The target is the TY-Chap N-terminal domain-containing protein from Arachnia propionica.

Target sequence: MTGWREFDPALTQVLVELPDEAVLVVSGRGRLVQFLRGGDRMAVEVSNDSPGDEPRLRDRQWRLADEWAGLWRRDFPRPAGQREAAVIVAETGHVLRNVWGWTGLDGFRYESWVEITRKVFGFFPRSEERRIRWPGLGLPERLHPDRMDE

Starting minibinder: MSEEEKFAEVEKKLLRIYVYRSYVGGDPEEAVRKIVAESGLDPDSPIAQEMVEHFKAKKERAKEIYKE

Predicted structure:
Amino acid sequence: MTGWREFDPALTQVLVELPDEAVLVVSGRGRLVQFLRGGDRMAVEVSNDSPGDEPRLRDRQWRLADEWAGLWRRDFPRPAGQREAAVIVAETGHVLRNVWGWTGLDGFRYESWVEITRKVFGFFPRSEERRIRWPGLGLPERLHPDRMDE
Amino acid sequence: MSEEEKFAEVEKKLLRIYVYRSYVGGDPEEAVRKIVAESGLDPDSPIAQEMVEHFKAKKERAKEIYKE
């Protein structure tokens, strides 16, 4: 069982190393947080299925990115190193521990991939997802059969 | 931006949110049509219908992946 003391530094390191155009999703218990690295930004999105939690998310500068999607978003500068990534981890941890009220990480899994644009099936171009593994994160991987191994 | 490039951007948006929608449910056709229309594209076009079928299949597979 991974505790917060082990998880926070591990996630910090993953966010430092996350490649451009990569995604990390941590999900379980019907909720998720996802980290999207693109260009000079890192976007973080957290799920919310409780209207009572919306003020707490707003107080911490999360904004509803798309009402029908139910995802709340913050944008951060791309973390250049550990200190910047730790800020993102701390703000995400506030949602997990203080907004959602979670005492541990049981039931969480991770998945991570890079979006790679490929020429098309049918009429529209499709991206492919190349799997990234993070054994240091201390969570089991959620295996997604549509993702390619490196 | 070409129509093909616009549809590629629509797919990226949908890929970002389909994981969460697999937890809370929702109609993949509705989601695809909404985002296609918001992007200035025809939600009744053959390309949009192919995209609908693509994301319906992804959601069916996602039920097994995210049921834990």
């Amino acid at each position: 069982m991974t505790g917060w003391r082990e998880f926070d530094p591990a996630l910090t390191q993953v966010l430092v190393e996350l490649p451009d155009e990569a995604v990390l999703v941590v999900s379980g218990r019907g909720r998720l947080v996802q980290f999207l690295r693109g260009g000079d930004r890192m976007a973080v999105e957290v799920s919310n299925d409780s209207p009572g939690d919306e003020p707490r998310l707003r107080d911490r500068q999360w904004r509803l990115a798309d009402e029908w999607a139910g995802l709340w978003r913050r944008d951060f500068p791309r973390p250049a190193g550990q200190r910047e990534a730790a800020v993102i981890v701390a703000e995400t941890g506030h949602v997990l521990r203080n907004v959602w009220g979670w005492t541990g990480l049981d039931g969480f899994r991770y998945e991570s991939w890079v979006e790679i644009t490929r020429k098309v099936f049918g009429f529209f171009p499709r991206s492919e997802e190349r799997r990234i593994r993070w054994p240091g994160l201390g969570l089991p991987e959620r295996l997604h059969p549509d993702r390619m191994d490196e | 931006m070409s129509e093909e490039e616009k549809f590629a951007e629509v797919e990226k948006k949908l890929l970002r949110i389909y994981v969460y929608r697999s937890y809370v449910g929702g109609d993949p056709e509705e989601a695809v049509r909404k985002i296609v229309a918001e992007s200035g594209l025809d939600p009744d076009s053959p390309i949009a219908q192919e995209m609908v079928e693509h994301f319906k299949a992804k959601k069916e597979r996602a039920k097994e992946i995210y049921k834990e």

All structures and binding changes here are computed predictions, not experimental observations.

Carrying the binder edits A8L, R21L and I65V, the predicted complex appears far more stable than the starting one. On the first helix, L8 keeps alanine's contact with target P125 and also reaches T117, while L21 rests on target W68 as arginine did. On the third helix, V65 keeps the backbone hydrogen bond to target R142 but trades H144 and P145 for L143. A better nonpolar fit may explain the gain, though no edit can claim it alone. This mutant becomes the working design.

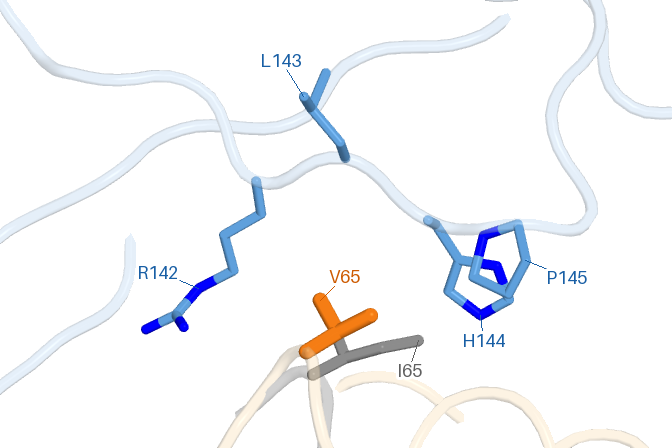
I65V beside target R142, L143, H144 and P145, with the old side chain gray, the new one orange and the target's residues blue. Throughout, dashed lines are the polar contacts of just the one model drawn; the text goes by what most predictions agree on, which may be fewer bonds.

Predicted binding under K12Y and E38W is impaired. Binder K12 has a salt bridge to target E21, which uncharged tyrosine cannot replace. E38W removes a negative charge near target D66, seemingly a useful change, but neither new ring finds a lasting contact. The lost bridge may be the cost, and both edits are dropped.

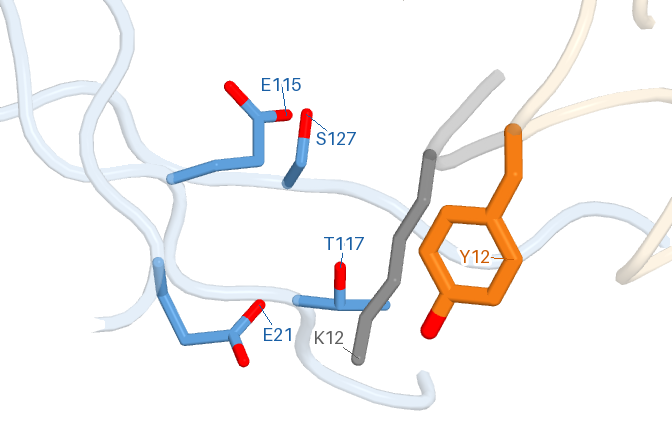
K12Y with target E21, E115, T117 and S127.

V19G and V65I together appear highly detrimental to predicted binding. Binder V19 nestles against target V25 and W113, whereas glycine has no side chain to offer and tends to loosen a helix. I65 returns to target H144 and P145 but loses the backbone bond to R142, and binder Y18 lets go of H144. Either edit could be responsible, and neither is kept.

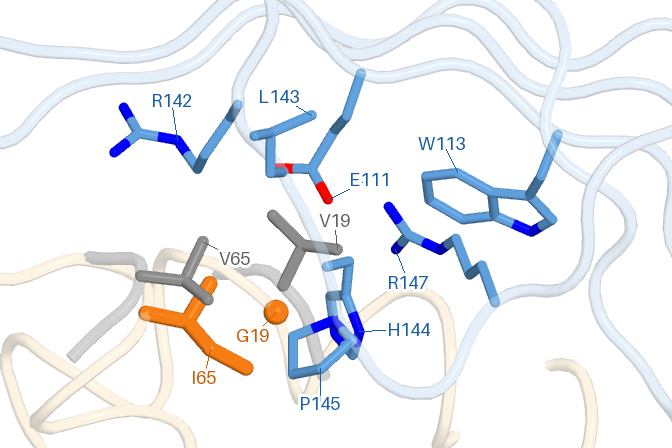
V65I and V19G with target E111, W113, R142, H144 and P145.

Next come V19I, Y23T and Y66D, and predicted binding worsens sharply. The mutant has no reliable placement, so only the old contacts offer clues. Binder Y23 lies along the target's G28 to G30 turn, hydrogen bonding to its backbone, and binder Y66 bonds to target E111. Threonine is probably too short for the first job, while aspartate would bring a like charge toward E111. The effect of enlarging V19 cannot be separated out.

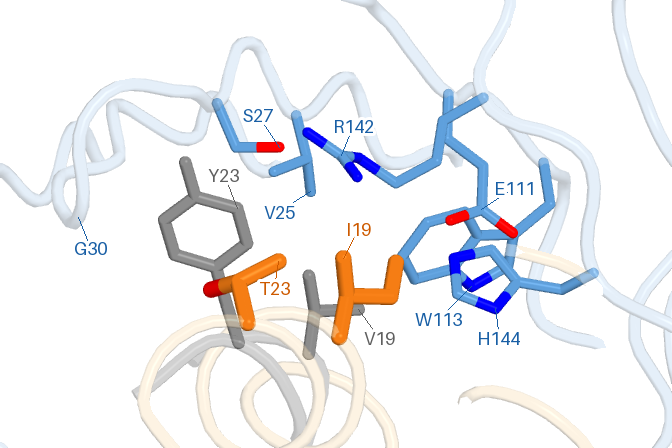
Y23T and V19I with target V25, S27, G30, W113 and R142.

Put simply, Y18K and Y66K are predicted to make this binder stick much less tightly. Binder Y18 hydrogen bonds to target H144 and R147, and both tyrosines lean on H144. The lysine mutant's position is uncertain, but flexible, positive side chains seem poor substitutes for rings near target R142 and R147.

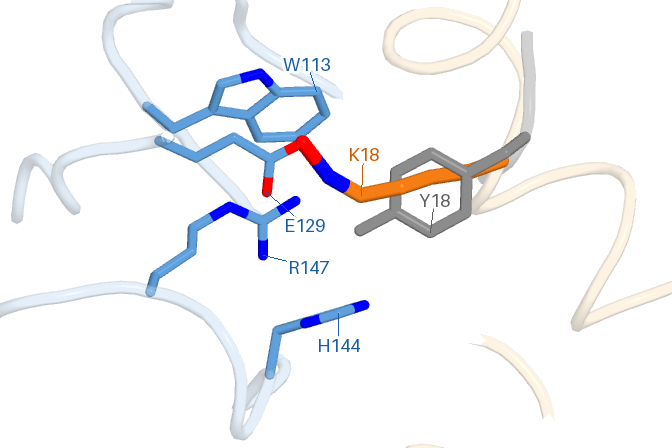
Y18K with target W113, E129, H144 and R147.

According to the structural model, V19A and R61K greatly decrease binding. Alanine only grazes target W113, where valine sits snugly. Lysine keeps the charge of binder R61 but not its salt bridge to target D146, perhaps because it lacks arginine's reach and broad tip. The working design stays as it is.

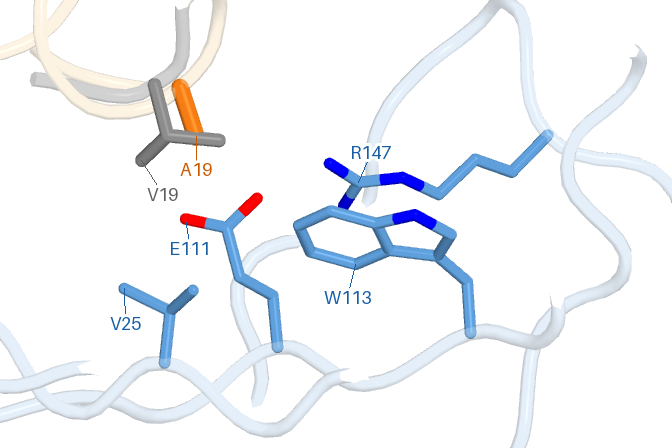
V19A with target V25, E111, W113 and R147.

With E11Q, Y18E and R61Q, the modelled complex looks far less stable than the working design's. Q11 still bonds to the backbone of target S127 but leaves F124 and R126. E18 holds a hydrogen bond to target H144 while losing the ring's packing and the bond to R147. Q61 reduces the salt bridge with target D146 to a neutral hydrogen bond. Each retains only part of the old job, and the losses may add up.

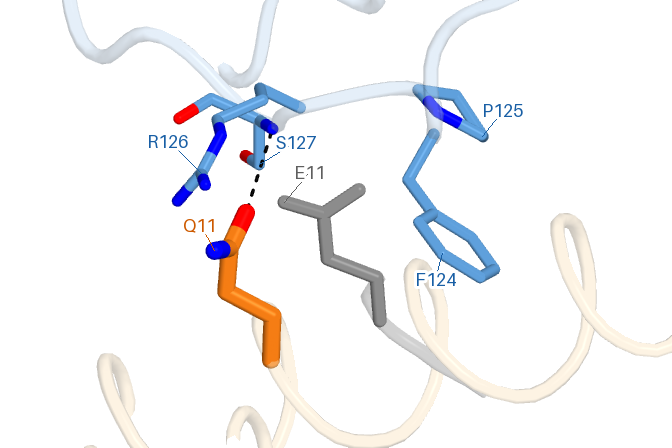
E11Q with target F124, P125, R126 and S127.

Computed binding under R16P, Y18F and K58Q is severely impaired. F18 lacks tyrosine's hydroxyl and makes no persistent contact, suggesting that hydrogen bonds hold this ring in place. Q58 gives up lysine's salt bridges to target E129 and D146. P16 still touches target L36 and gains a backbone bond to Q34, though proline may strain the helix.

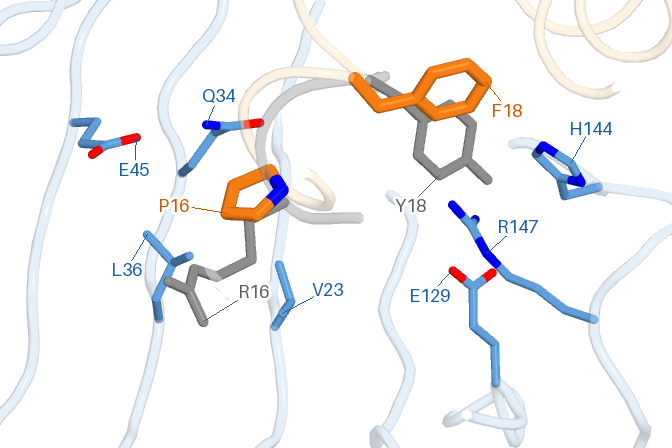
R16P and Y18F with target Q34, L36, E129, H144 and R147.

In the model, R16Q and I17L appear beneficial to binding. Q16 leaves target V23, stays on L36 and bonds through its backbone to Q34. L17 covers target W68 as isoleucine did, and binder Y18 shifts a hydrogen bond from target H144 to E129. The proline mutant also made the Q34 bond, so that bond does not guarantee a gain. Glutamine and leucine may simply seat the helix better. Both join the working design.

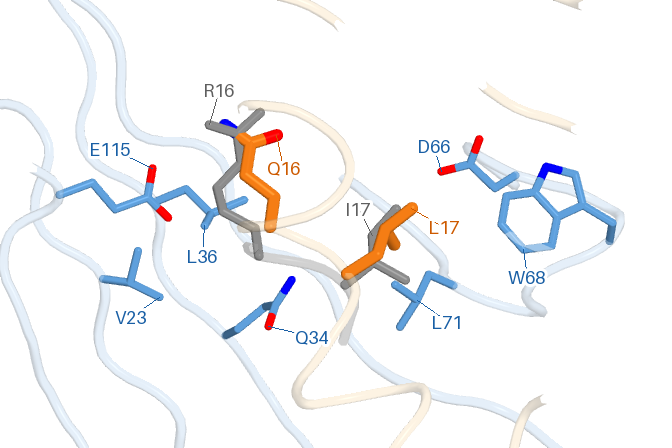
R16Q and I17L with target V23, Q34, L36 and W68.

For Y18H and H54E, the prediction is that binding worsens. Histidine preserves Y18's hydrogen bonds to target E129 and R147 and its contact with H144, but no longer packs against E129. E54 only brushes target R126, where binder H54 covers both R126 and F124. This setback is milder than the others involving position 18, possibly because a hydrogen-bonding ring remains. Neither edit is kept.

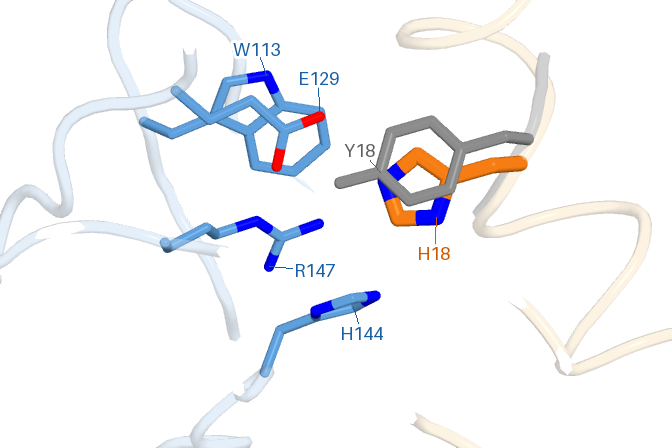
Y18H with target W113, E129, H144 and R147.

E4A, F7W and Y66Q should, by the model, make the binder stick far less tightly. No dependable pose emerges. Binder E4 and F7 have no regular contact with the target, so suspicion falls on losing Y66, which bonds to target E111 and packs against R142 and H144. The other edits could still matter through the binder's own fold.

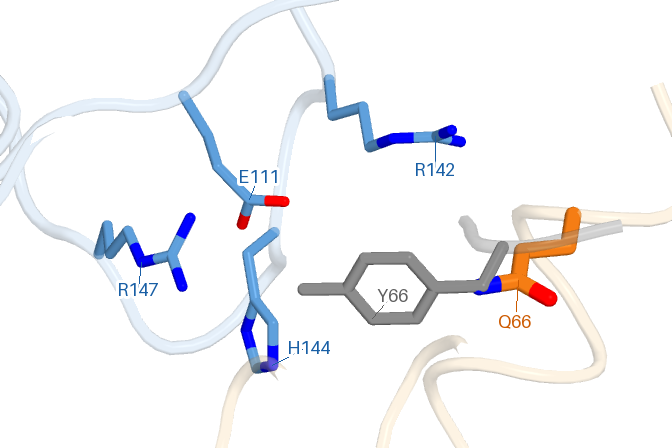
Y66Q, laid onto the earlier design's pose, with target E111, R142, H144 and R147.

The model has Y20F and Y23E decreasing binding by a wide margin. F20 stays against target L32, S47 and A69 but loses L71 and the hydrogen bond to A69's backbone. E23 gains a salt bridge to target R142 and keeps some bonds to the turn, yet leaves S27 and R31. The new charge pair seems not to repay what the tyrosines provided.

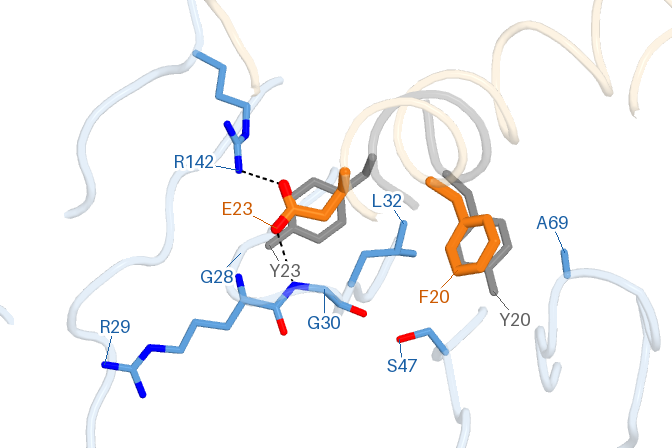
Y23E and Y20F with target G28, R29, G30, L32, A69 and R142.

Carrying E50V and Y66F, the predicted complex appears much less stable than the working design's, with no trustworthy arrangement of the partners. Valine cannot make binder E50's salt bridge to target R126, and phenylalanine cannot make Y66's hydrogen bond to target E111. A ring alone may be insufficient at 66, though the edit at 50 clouds that reading.

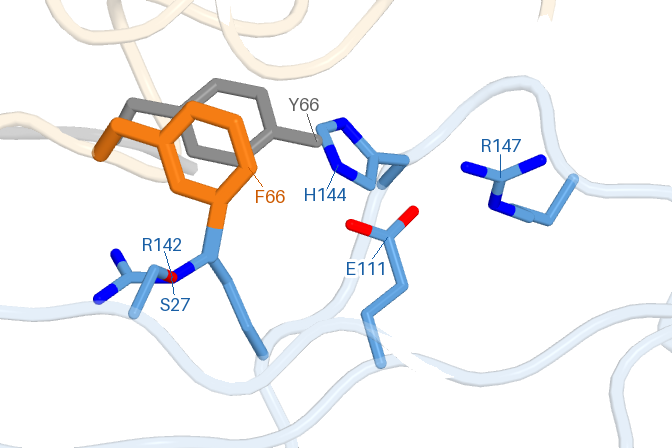
Y66F with target S27, E111, R142, H144 and R147.

Binding under K12R and L15M is predicted to improve. R12, like the lysine it replaces, makes only glancing contact near target E21. Methionine keeps leucine's contact with target E115 and extends to S127 and E129, while binder E11 gains a further hydrogen bond to S127. The longer, flexible M15 is the likelier contributor, although it is not tested alone. Both edits enter the working design.

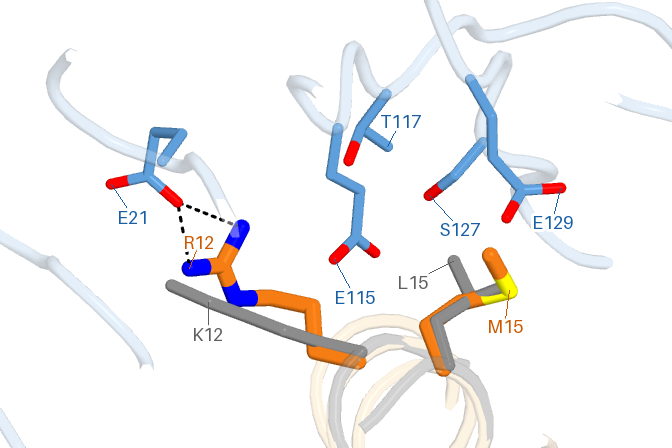
L15M and K12R with target E21, E115, T117, S127 and E129.

Y18L, K58D and E68D appear strongly detrimental to modelled binding. Leucine loses Y18's hydrogen bonds to target E129 and R147 and its packing on W113. D58 pairs with target R126, but abandons lysine's bridges to E129 and D146 and puts a negative charge near D146. Binder D68 swaps a bond to target R29's backbone for a bridge to R142. The new charge pairs apparently fail to compensate, and the edits are discarded.

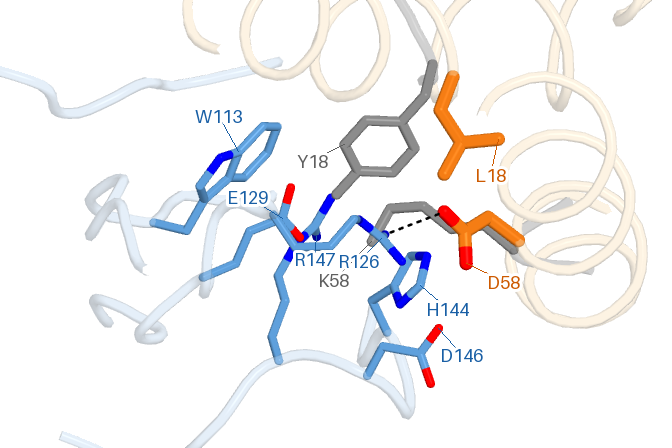
Y18L and K58D with target W113, R126, E129, H144, D146 and R147.

With E11S and Y23K, computed binding worsens greatly, and the binder's location becomes unclear. Serine is probably too short to match binder E11, which spans target F124 to S127. Lysine replaces the ring that fits the target's G28 to G30 turn and could bring positive charge near R142.

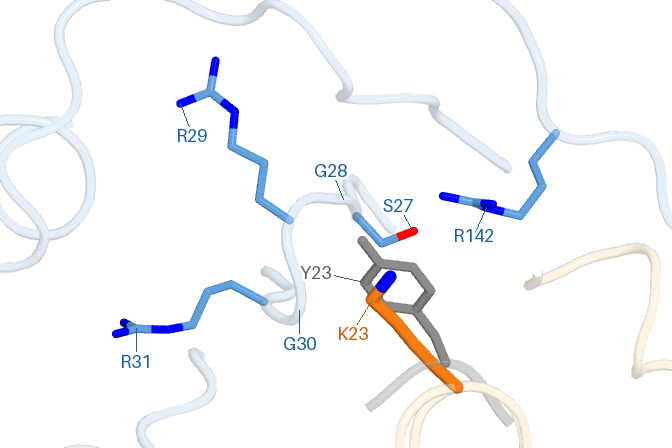
Y23K with target S27, G28, R29, G30, R31 and R142.

In short, V24E and R61L are expected to make the binder hold on much less tightly. Binder V24 meets target L32, a nonpolar contact that glutamate gives up. L61 rests against target P145 and D146 but cannot form arginine's salt bridge, which has disappeared with every replacement tried here. Neither edit is kept.

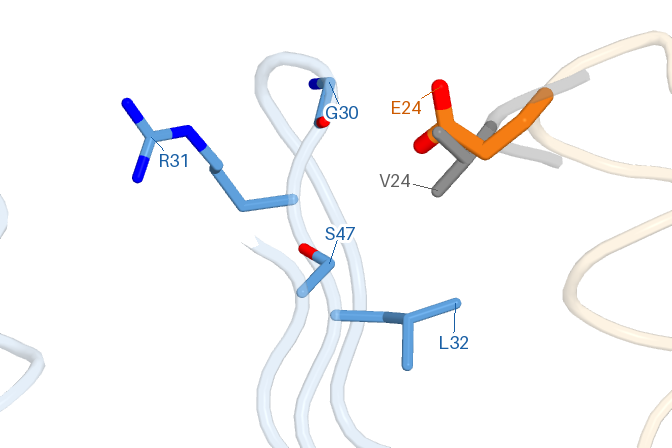
V24E with target G30, R31, L32 and S47.

According to the model, R12K and Y23K decrease binding steeply. Position 12 hardly meets the target with either residue, and lysine served there in earlier working designs, so Y23K is the likely cause. K23 retains contact with target S27, loses the hydrogen bonds to the turn and sits near the like-charged R142.

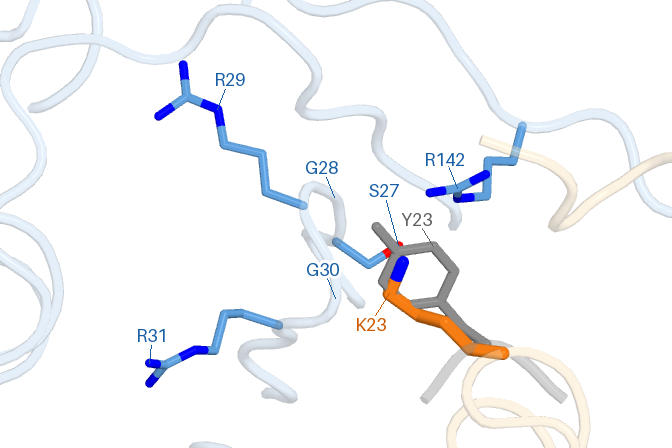
Y23K with target S27, G28, R29, G30, R31 and R142.

The best design overall carries A8L, K12R, L15M, R16Q, I17L, R21L and I65V. It has a confidently modelled interface and is predicted to bind far better than the start.

Final sequence: MSEEEKFLEVERKLMQLYVYLSYVGGDPEEAVRKIVAESGLDPDSPIAQEMVEHFKAKKERAKEVYKE

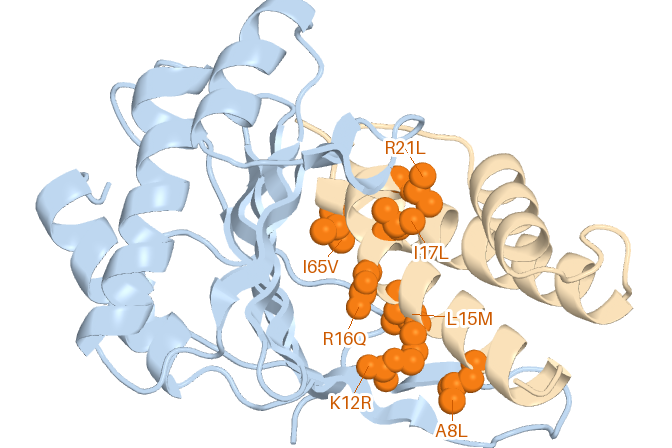
The final complex, with the target pale blue, the binder pale orange and side chains that differ from the start as orange spheres.

The predictions favor a binder that keeps its interface tyrosines, though every edit was tested in combination. Binder Y18 links target E129 and R147, Y23 fits the G28 to G30 turn, and Y66 bonds to E111 beside R142 and H144. These sites seem to want both a ring and a hydroxyl. The case for Y20, on target L32 and L71, rests on less evidence.

Around them, the model prefers well-fitted nonpolar side chains on the binder: L8 on target T117 and P125, M15 across E115, S127 and E129, L17 on W68, V19 on W113, V24 on L32 and V65 by R142 and L143. Neutral Q16 appears to suit the spot by target Q34 and L36. Charges are favored where they have partners, with binder K58 and R61 facing target D146, and E11 and E50 near R126.

The predictions argue against replacing the tyrosines, shrinking V19, adding bulky rings that find no contact, or placing positive charge near target R142 and negative charge near D146. In these mutants, a new salt bridge never makes up for the contacts lost alongside it.